User: Which surface does this minibinder cover on its target, protein-L-isoaspartate O-methyltransferase from Pseudomonadota?

Target: MRPTSPNSDQRTTRQFETRHSRRARTKLVERLKRKGIRNQAVLDALETVPRHLFLDPEQLDNAYVDTALPIGHAQTISQPFVVALMSEMLLTATKKNQRVLEIGTGCGYQTAILSHLFDRVYSVERILSLLQRAEKNLELLSINNATLQHGDGTTGWPGQETFDAIIVTAASDNLPQPLLALLEADTCLIAPIGVPGHQQLTTLRNQNGLISSETTEAVRFVPLLSGTSD

Starting binder: PILAIRILLAFEKFKLHYKIEMRRKGVDADVSGYTNKYDPATGGFRLDIPLSVYPALFDFIRNEVKDEELKRGMLRVAEENKALQ

Predicted starting complex, target first:
Amino acid sequence: MRPTSPNSDQRTTRQFETRHSRRARTKLVERLKRKGIRNQAVLDALETVPRHLFLDPEQLDNAYVDTALPIGHAQTISQPFVVALMSEMLLTATKKNQRVLEIGTGCGYQTAILSHLFDRVYSVERILSLLQRAEKNLELLSINNATLQHGDGTTGWPGQETFDAIIVTAASDNLPQPLLALLEADTCLIAPIGVPGHQQLTTLRNQNGLISSETTEAVRFVPLLSGTSD
Amino acid sequence: PILAIRILLAFEKFKLHYKIEMRRKGVDADVSGYTNKYDPATGGFRLDIPLSVYPALFDFIRNEVKDEELKRGMLRVAEENKALQ
């Protein structure tokens, strides 16, 4: 286990942390282990990131319950198990962990988890007020390896970067072609695929040119929508 | 290889469709061994499903896949891989 900086850890912890919230988060991580999450880097990230920071005050009592919660704009913060599972699936599928693209920033919780796992996180959010909330949350945590963009995630990433891994946090029946085009050699992509009530996590891998798919966990995500909004 | 990726994803949708159809008949079908892989060097697909599943796959393609290019691609993959068994 790598030692953490005392100043950084203490500042984040004192601002939004109590003995109760820290204990509750540790118990959540223990539950995720029992549910099958094995990757220690993922478990450490969920232990470190204070999920309650990403929630409205009326949701604080539920911060460490293993459930999705509303965050406004008909969007949700994903269930901790789903966050951990998708992160673990990314790390298992990816060849490198330099750059990850997230489609659907939301409140920034998954983004913060990814920032502990990849060298740099690129994240797109269509709803401006959610993006601004995510930016504030990441600043409060002193996370400086994430680049957030207000934009239409169905068109991919507007810059010139290539990615080792792509995670889509909104469901679609058919992935948009611009996202499929990002699946270059040695790239993986994880997305919830299906219609409401019938969605499953699907992993696409391009391994030295061989393209494969695998479907695993039944899930429930908000729809992947085009365009932008305020 | 956009069409090839769309074909792979459509076969994943078939797997879910098949589980639902079989559950209506009281069977909890295990589709975890059903795989499909695409090799761009050969342009070929390797579809591994039981021979007994192919009638359901053809019905799915004909009835549930709306895009004509995708439908034709999936039918070709299914027909070619069935013939190899």

Reply: It covers strands near the target's C-terminus, with a neighbouring helix and loops. The binder's first helix lies across target Leu180, Leu204 and Ile211, and its first strand runs beside Ile211. All structures and binding effects here are computed, not measured.

Residues numbered above 85 are the target's; the rest are the binder's. Each mutant is compared with the reference, the best design so far.

User: Are isoleucine 2 to valine and proline 40 to leucine together favourable for binding?

Reply: Favourable, by prediction, so this becomes the reference. In the helix, Val2 keeps Gln177 but loses Leu180 and Ala181. In the loop, Leu40 reaches Ile211 and forms a backbone hydrogen bond with Gly209, plausibly because leucine has the amide hydrogen that proline lacks. Neither mutation is tested alone.

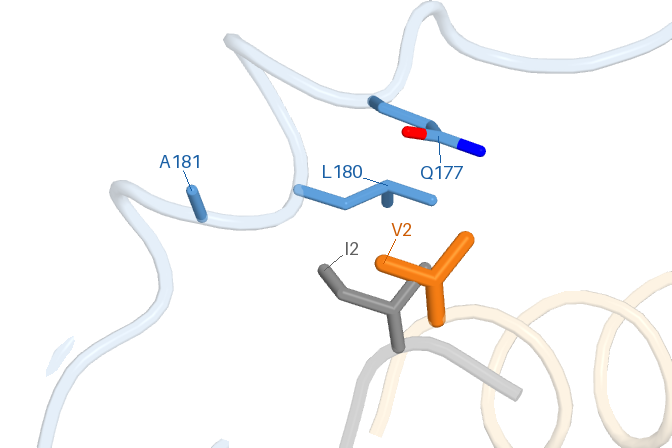
Isoleucine 2 to valine near Gln177, Leu180 and Ala181, with the old side chain gray, the new orange and target residues blue. In every panel, a dashed line is a polar contact in that particular model; the description keeps to bonds found in a majority of the models.

User: Should I expect isoleucine 5 to arginine, lysine 13 to tyrosine and leucine 40 to asparagine to change binding?

Reply: Yes, predicted binding is far worse, and the binder cannot be placed reliably. Polar groups replace the hydrophobic side chains touching Ile211, and tyrosine cannot keep Lys13's salt bridge to Asp173. Any of these could be responsible.

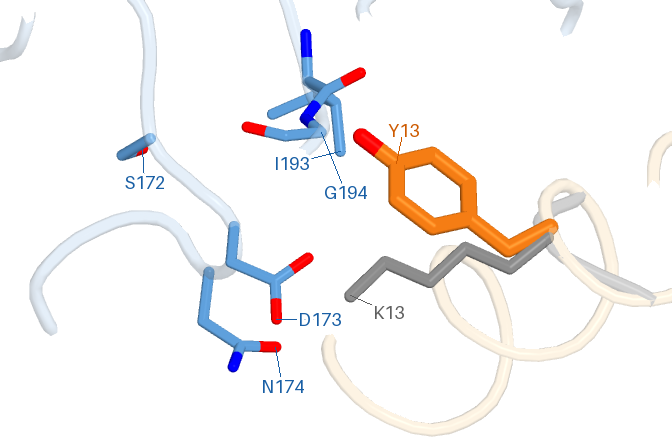
Lysine 13 to tyrosine, overlaid on the reference pose near Asp173 and Asn174.

User: Do valine 2 to tyrosine, leucine 8 to valine and leucine 16 to methionine weaken binding?

Reply: Yes, greatly in the prediction, which finds no dependable arrangement. The original helix residues touch Gln177, Ile211 with Ser212, and Gln200, respectively. Tyrosine may crowd its site or valine fall short, but the effects cannot be separated.

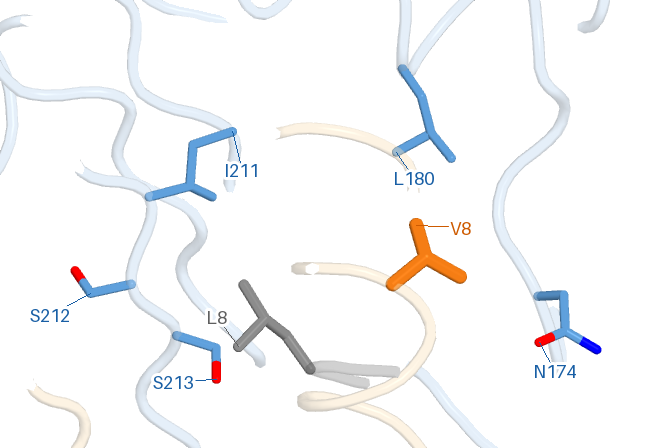
Leucine 8 to valine, overlaid on the reference pose near Ile211 and Ser212.

User: Evaluate leucine 8 to isoleucine with glutamate 12 to tyrosine: better, worse or equivalent?

Reply: A far worse predicted binder. Ile8 retains Ile211 but loses Ser212. Tyr12 merely rests against Thr215, whereas Glu12's carboxylate hydrogen-bonds to Ser213 and Thr215. Losing those bonds probably contributes.

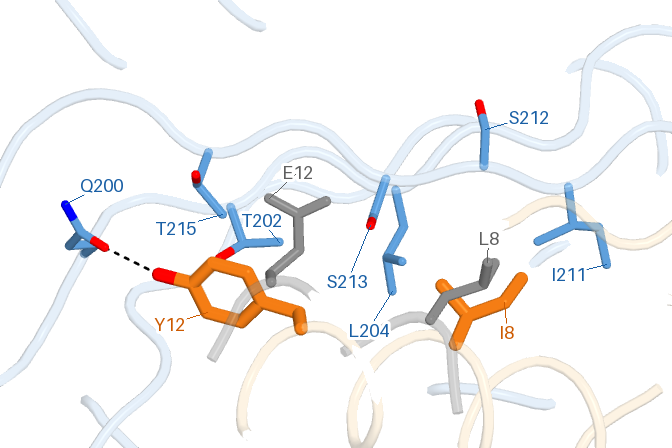
Leucine 8 to isoleucine and glutamate 12 to tyrosine beside Ile211, Ser213 and Thr215.

User: Imagine leucine 9 to arginine with leucine 16 to tyrosine. How would affinity compare?

Reply: Predicted affinity is much lower. Arg9 trades hydrophobic contact with Leu204 for hydrogen bonds to Thr202 and the Ile193 backbone. Tyr16 loses Gln200, and Glu12 loses its bond to Ser213. The new bonds apparently cannot compensate.

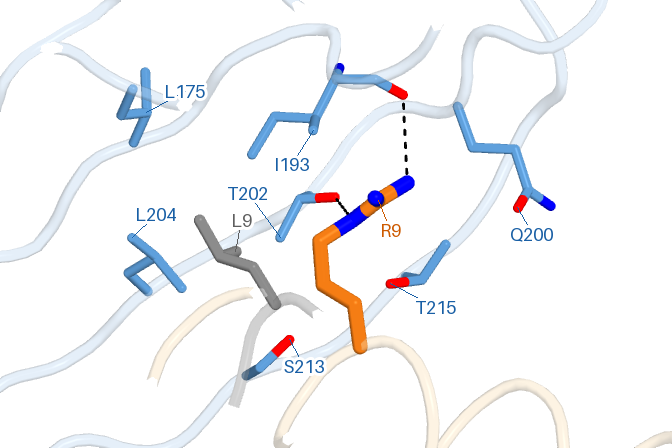
Leucine 9 to arginine near Ile193, Thr202 and Leu204.

User: Are lysine 37 to glycine and tyrosine 38 to alanine favourable or unfavourable?

Reply: Unfavourable in the model. Ala38 preserves the strand's backbone hydrogen bond to Ile211 but loses the tyrosine's packing there. Gly37 only grazes the target, where lysine lies against Leu210 and Ser212. Backbone pairing alone seems insufficient.

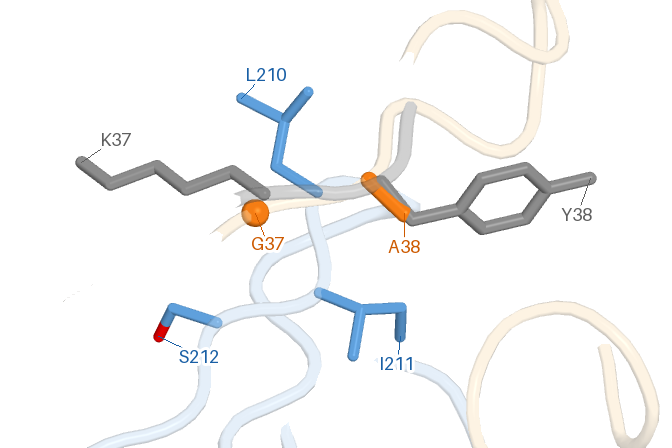
Lysine 37 to glycine and tyrosine 38 to alanine beside Leu210, Ile211 and Ser212.

User: Would glutamate 12 to arginine with tyrosine 38 to phenylalanine leave binding intact?

Reply: No, it is predicted to be far worse, with no trustworthy placement. Phenylalanine drops only a hydroxyl, while arginine puts a hydrogen-bond donor where glutamate accepts bonds from Ser213 and Thr215. Arginine is the likelier cause, though not isolated.

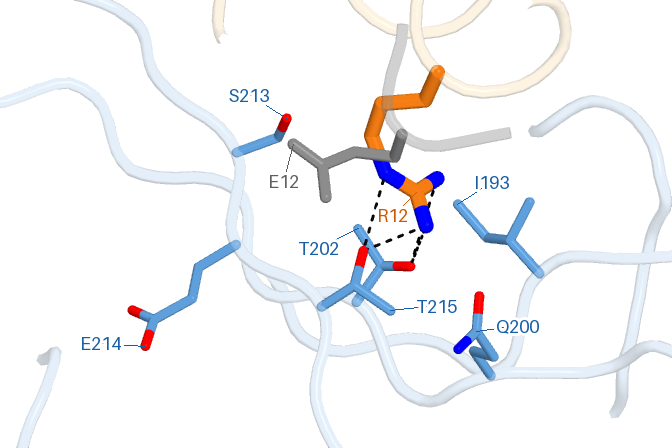
Glutamate 12 to arginine near Ser213, Glu214 and Thr215.

User: Does isoleucine 5 to tryptophan make a weaker binder?

Reply: No, predicted binding is about unchanged, so Ile5 stays. Tryptophan keeps Leu180, Leu204 and Ile211 and adds Leu183 and Arg205. This hydrophobic patch seems to accept extra bulk without rewarding it.

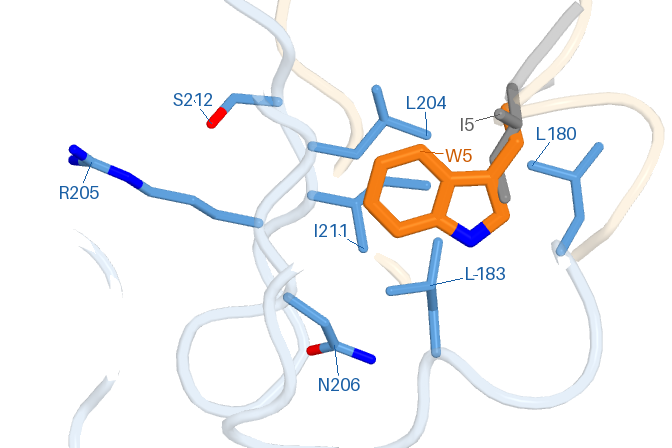
Isoleucine 5 to tryptophan among Leu180, Leu183, Leu204 and Ile211.

User: Is leucine 8 to tyrosine better, worse or equivalent?

Reply: Far worse, as computed, leaving the binder's position uncertain. Leu8 fits against Ile211 and Ser212, where a rigid ring with a hydroxyl may lack room.

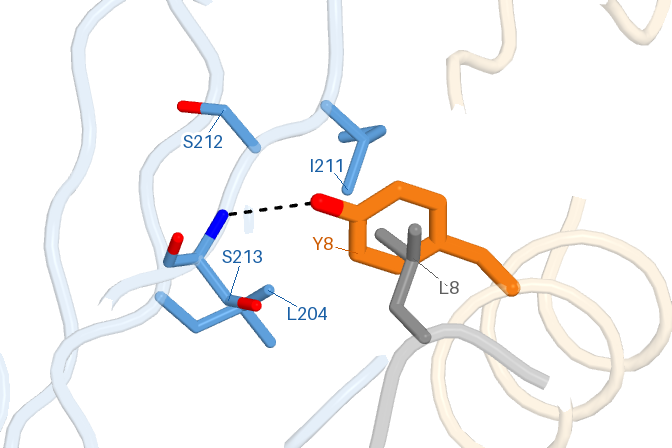
Leucine 8 to tyrosine near Ile211 and Ser212.

User: How would affinity compare with only leucine 8 to lysine?

Reply: Expected affinity is much lower, again without a reliable placement. Lysine brings a charge to leucine's spot against Ile211. Every substitution tried here accompanies a large loss, suggesting that both leucine's shape and its hydrophobicity matter.

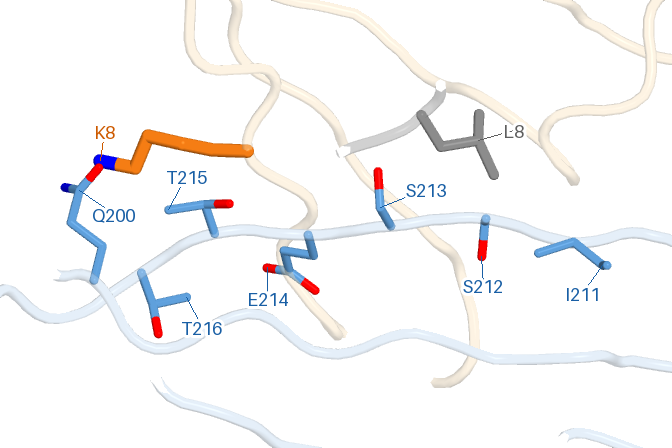
Leucine 8 to lysine, overlaid on the reference pose near Ile211 and Ser212.

User: Is proline 1 to lysine favourable?

Reply: Yes, by prediction, and it becomes the reference. The terminal proline has no lasting contact in the previous reference. Lysine touches Ile211 and hydrogen-bonds to the backbones of Ala181 and Leu183. Its long, amine-tipped chain seems suited to reaching carbonyls at the end of the target's helix.

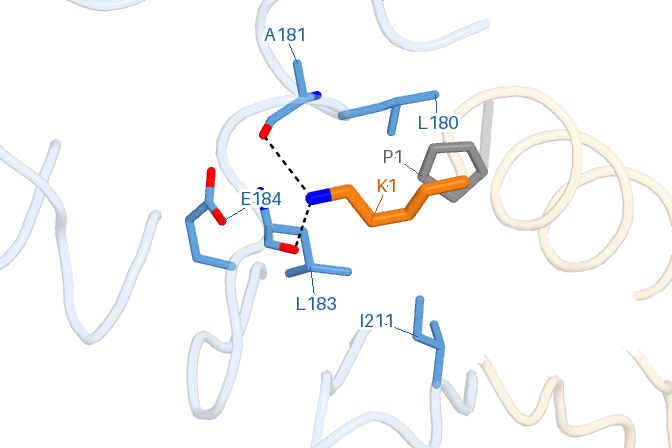
Proline 1 to lysine near Ala181, Leu183 and Ile211.

User: Should lysine 37 to glutamate change binding?

Reply: Yes, for the worse in the model. Glu37 keeps Leu210 but loses Ser212, as does Leu8, and a new bond from Asn36 to Ser213 appears not to compensate. Lys37 forms no salt bridge to the target, so reach may matter more than charge.

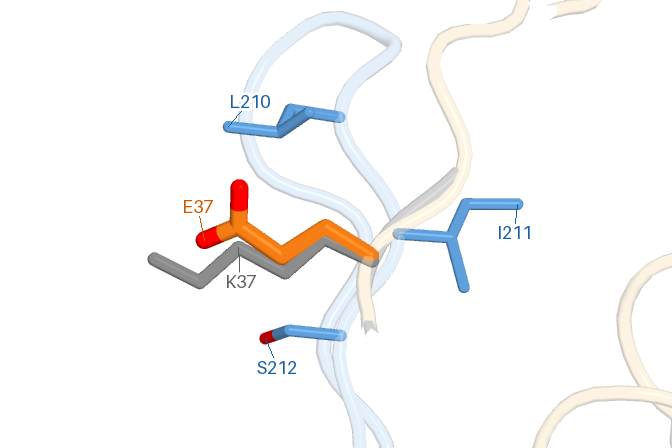
Lysine 37 to glutamate beside Leu210 and Ser212.

User: Do valine 2 to isoleucine, glycine 44 to glutamate and lysine 66 to glutamate weaken binding?

Reply: No, predicted binding is stronger, and all three enter the reference. Val2 by now touches Gln177 and Ala181; the larger isoleucine adds Leu180, although Lys1 loses its bond to Ala181. Positions 44, in the second strand, and 66, in a loop, make no lasting target contact before or after. Better packing is plausible, but isoleucine cannot take sole credit.

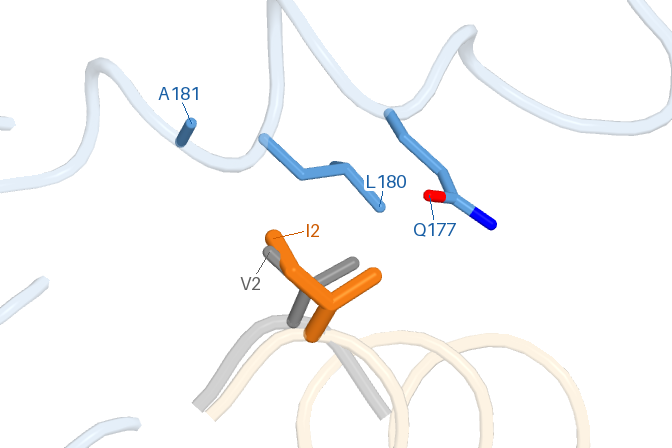
Valine 2 to isoleucine near Gln177, Leu180 and Ala181.

User: Evaluate leucine 40 to valine.

Reply: Equivalent, by prediction, so Leu40 stays. Valine keeps the backbone bond to Gly209 and the contact with Ile211, suggesting that a smaller hydrophobic residue suffices.

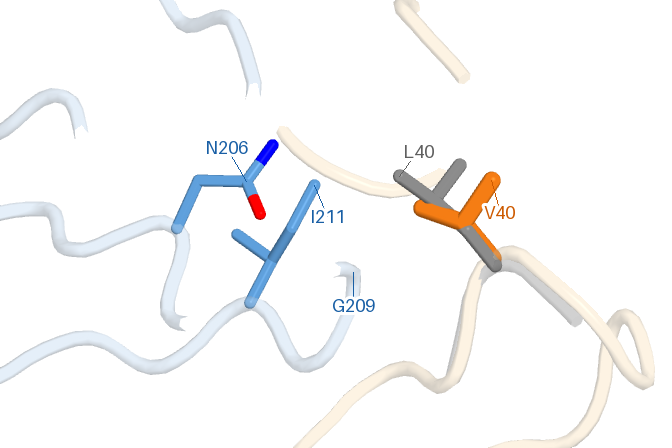
Leucine 40 to valine near Gly209 and Ile211.

User: Imagine only lysine 37 to arginine. What happens to affinity?

Reply: Modelled affinity is comparable, and Lys37 stays. Arginine gives up Leu210 but, being similarly long, still reaches Ser212, perhaps the more useful contact.

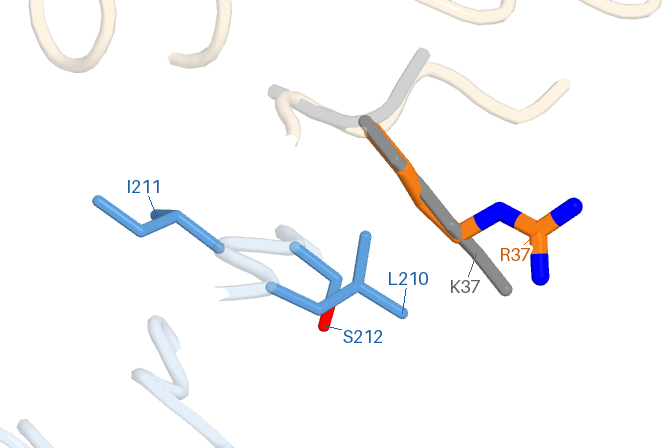
Lysine 37 to arginine beside Leu210 and Ser212.

User: Are lysine 37 to glutamate, leucine 40 to valine and arginine 46 to alanine together favourable or unfavourable?

Reply: Neither; the prediction looks neutral, so the reference stands. Val40 preserves the loop's contacts, and Ala46 loses only a marginal one with Leu210. This time Glu37 touches both Leu210 and Ser212, which may be why it is tolerated. The contacts do not show what allows this.

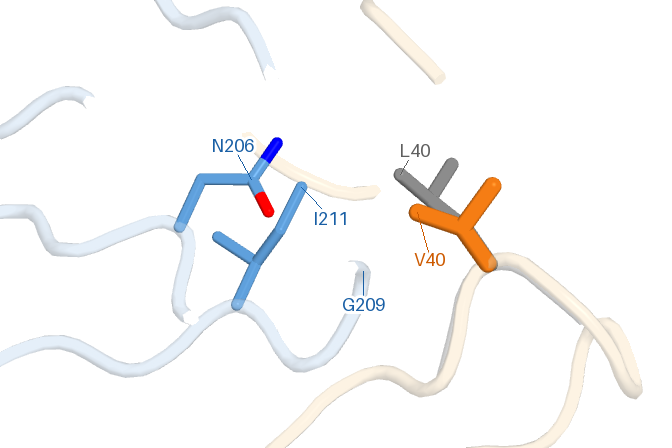
Leucine 40 to valine near Asn206, Gly209 and Ile211.

User: Which design is best overall?

Reply: The one carrying proline 1 to lysine, proline 40 to leucine, glycine 44 to glutamate and lysine 66 to glutamate, with Ile2 restored. Its interface is confidently modelled, and its predicted binding is far better than the starting binder's.

Final binder: KILAIRILLAFEKFKLHYKIEMRRKGVDADVSGYTNKYDLATGEFRLDIPLSVYPALFDFIRNEVEDEELKRGMLRVAEENKALQ

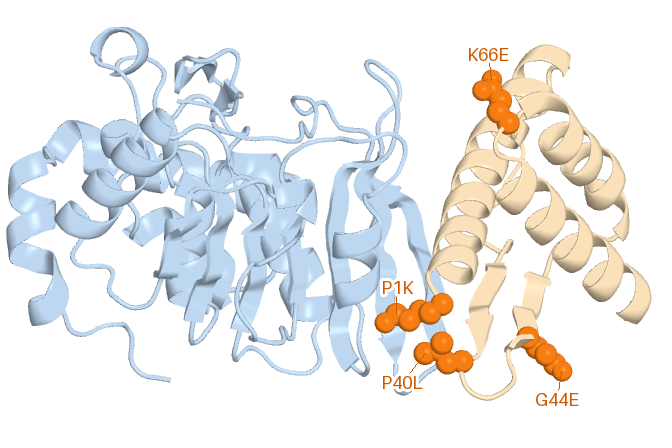
The final complex, with the target pale blue, the binder pale orange and side chains differing from the start as orange spheres.

User: What does this target want from a binder?

Reply: The predictions favour a helix presenting hydrophobic Ile2, Ile5, Leu8 and Leu9 to target Leu180, Leu204 and Ile211. Around that core, they favour Lys1 reaching the Leu183 backbone, Glu12 bonding to Ser213 and Thr215, Lys13 pairing with Asp173, and Leu16 against Gln200. Support for positions 2, 9, 12, 13 and 16 comes only from combined mutations.

Along the target's strand, they favour backbone bonds from positions 38 and 40, lysine or arginine at 37 to reach Ser212, and leucine or valine at 40. They argue against replacing Leu8, putting charge into the hydrophobic core, giving up Glu12's carboxylate, or stripping the side chains from 37 and 38 together.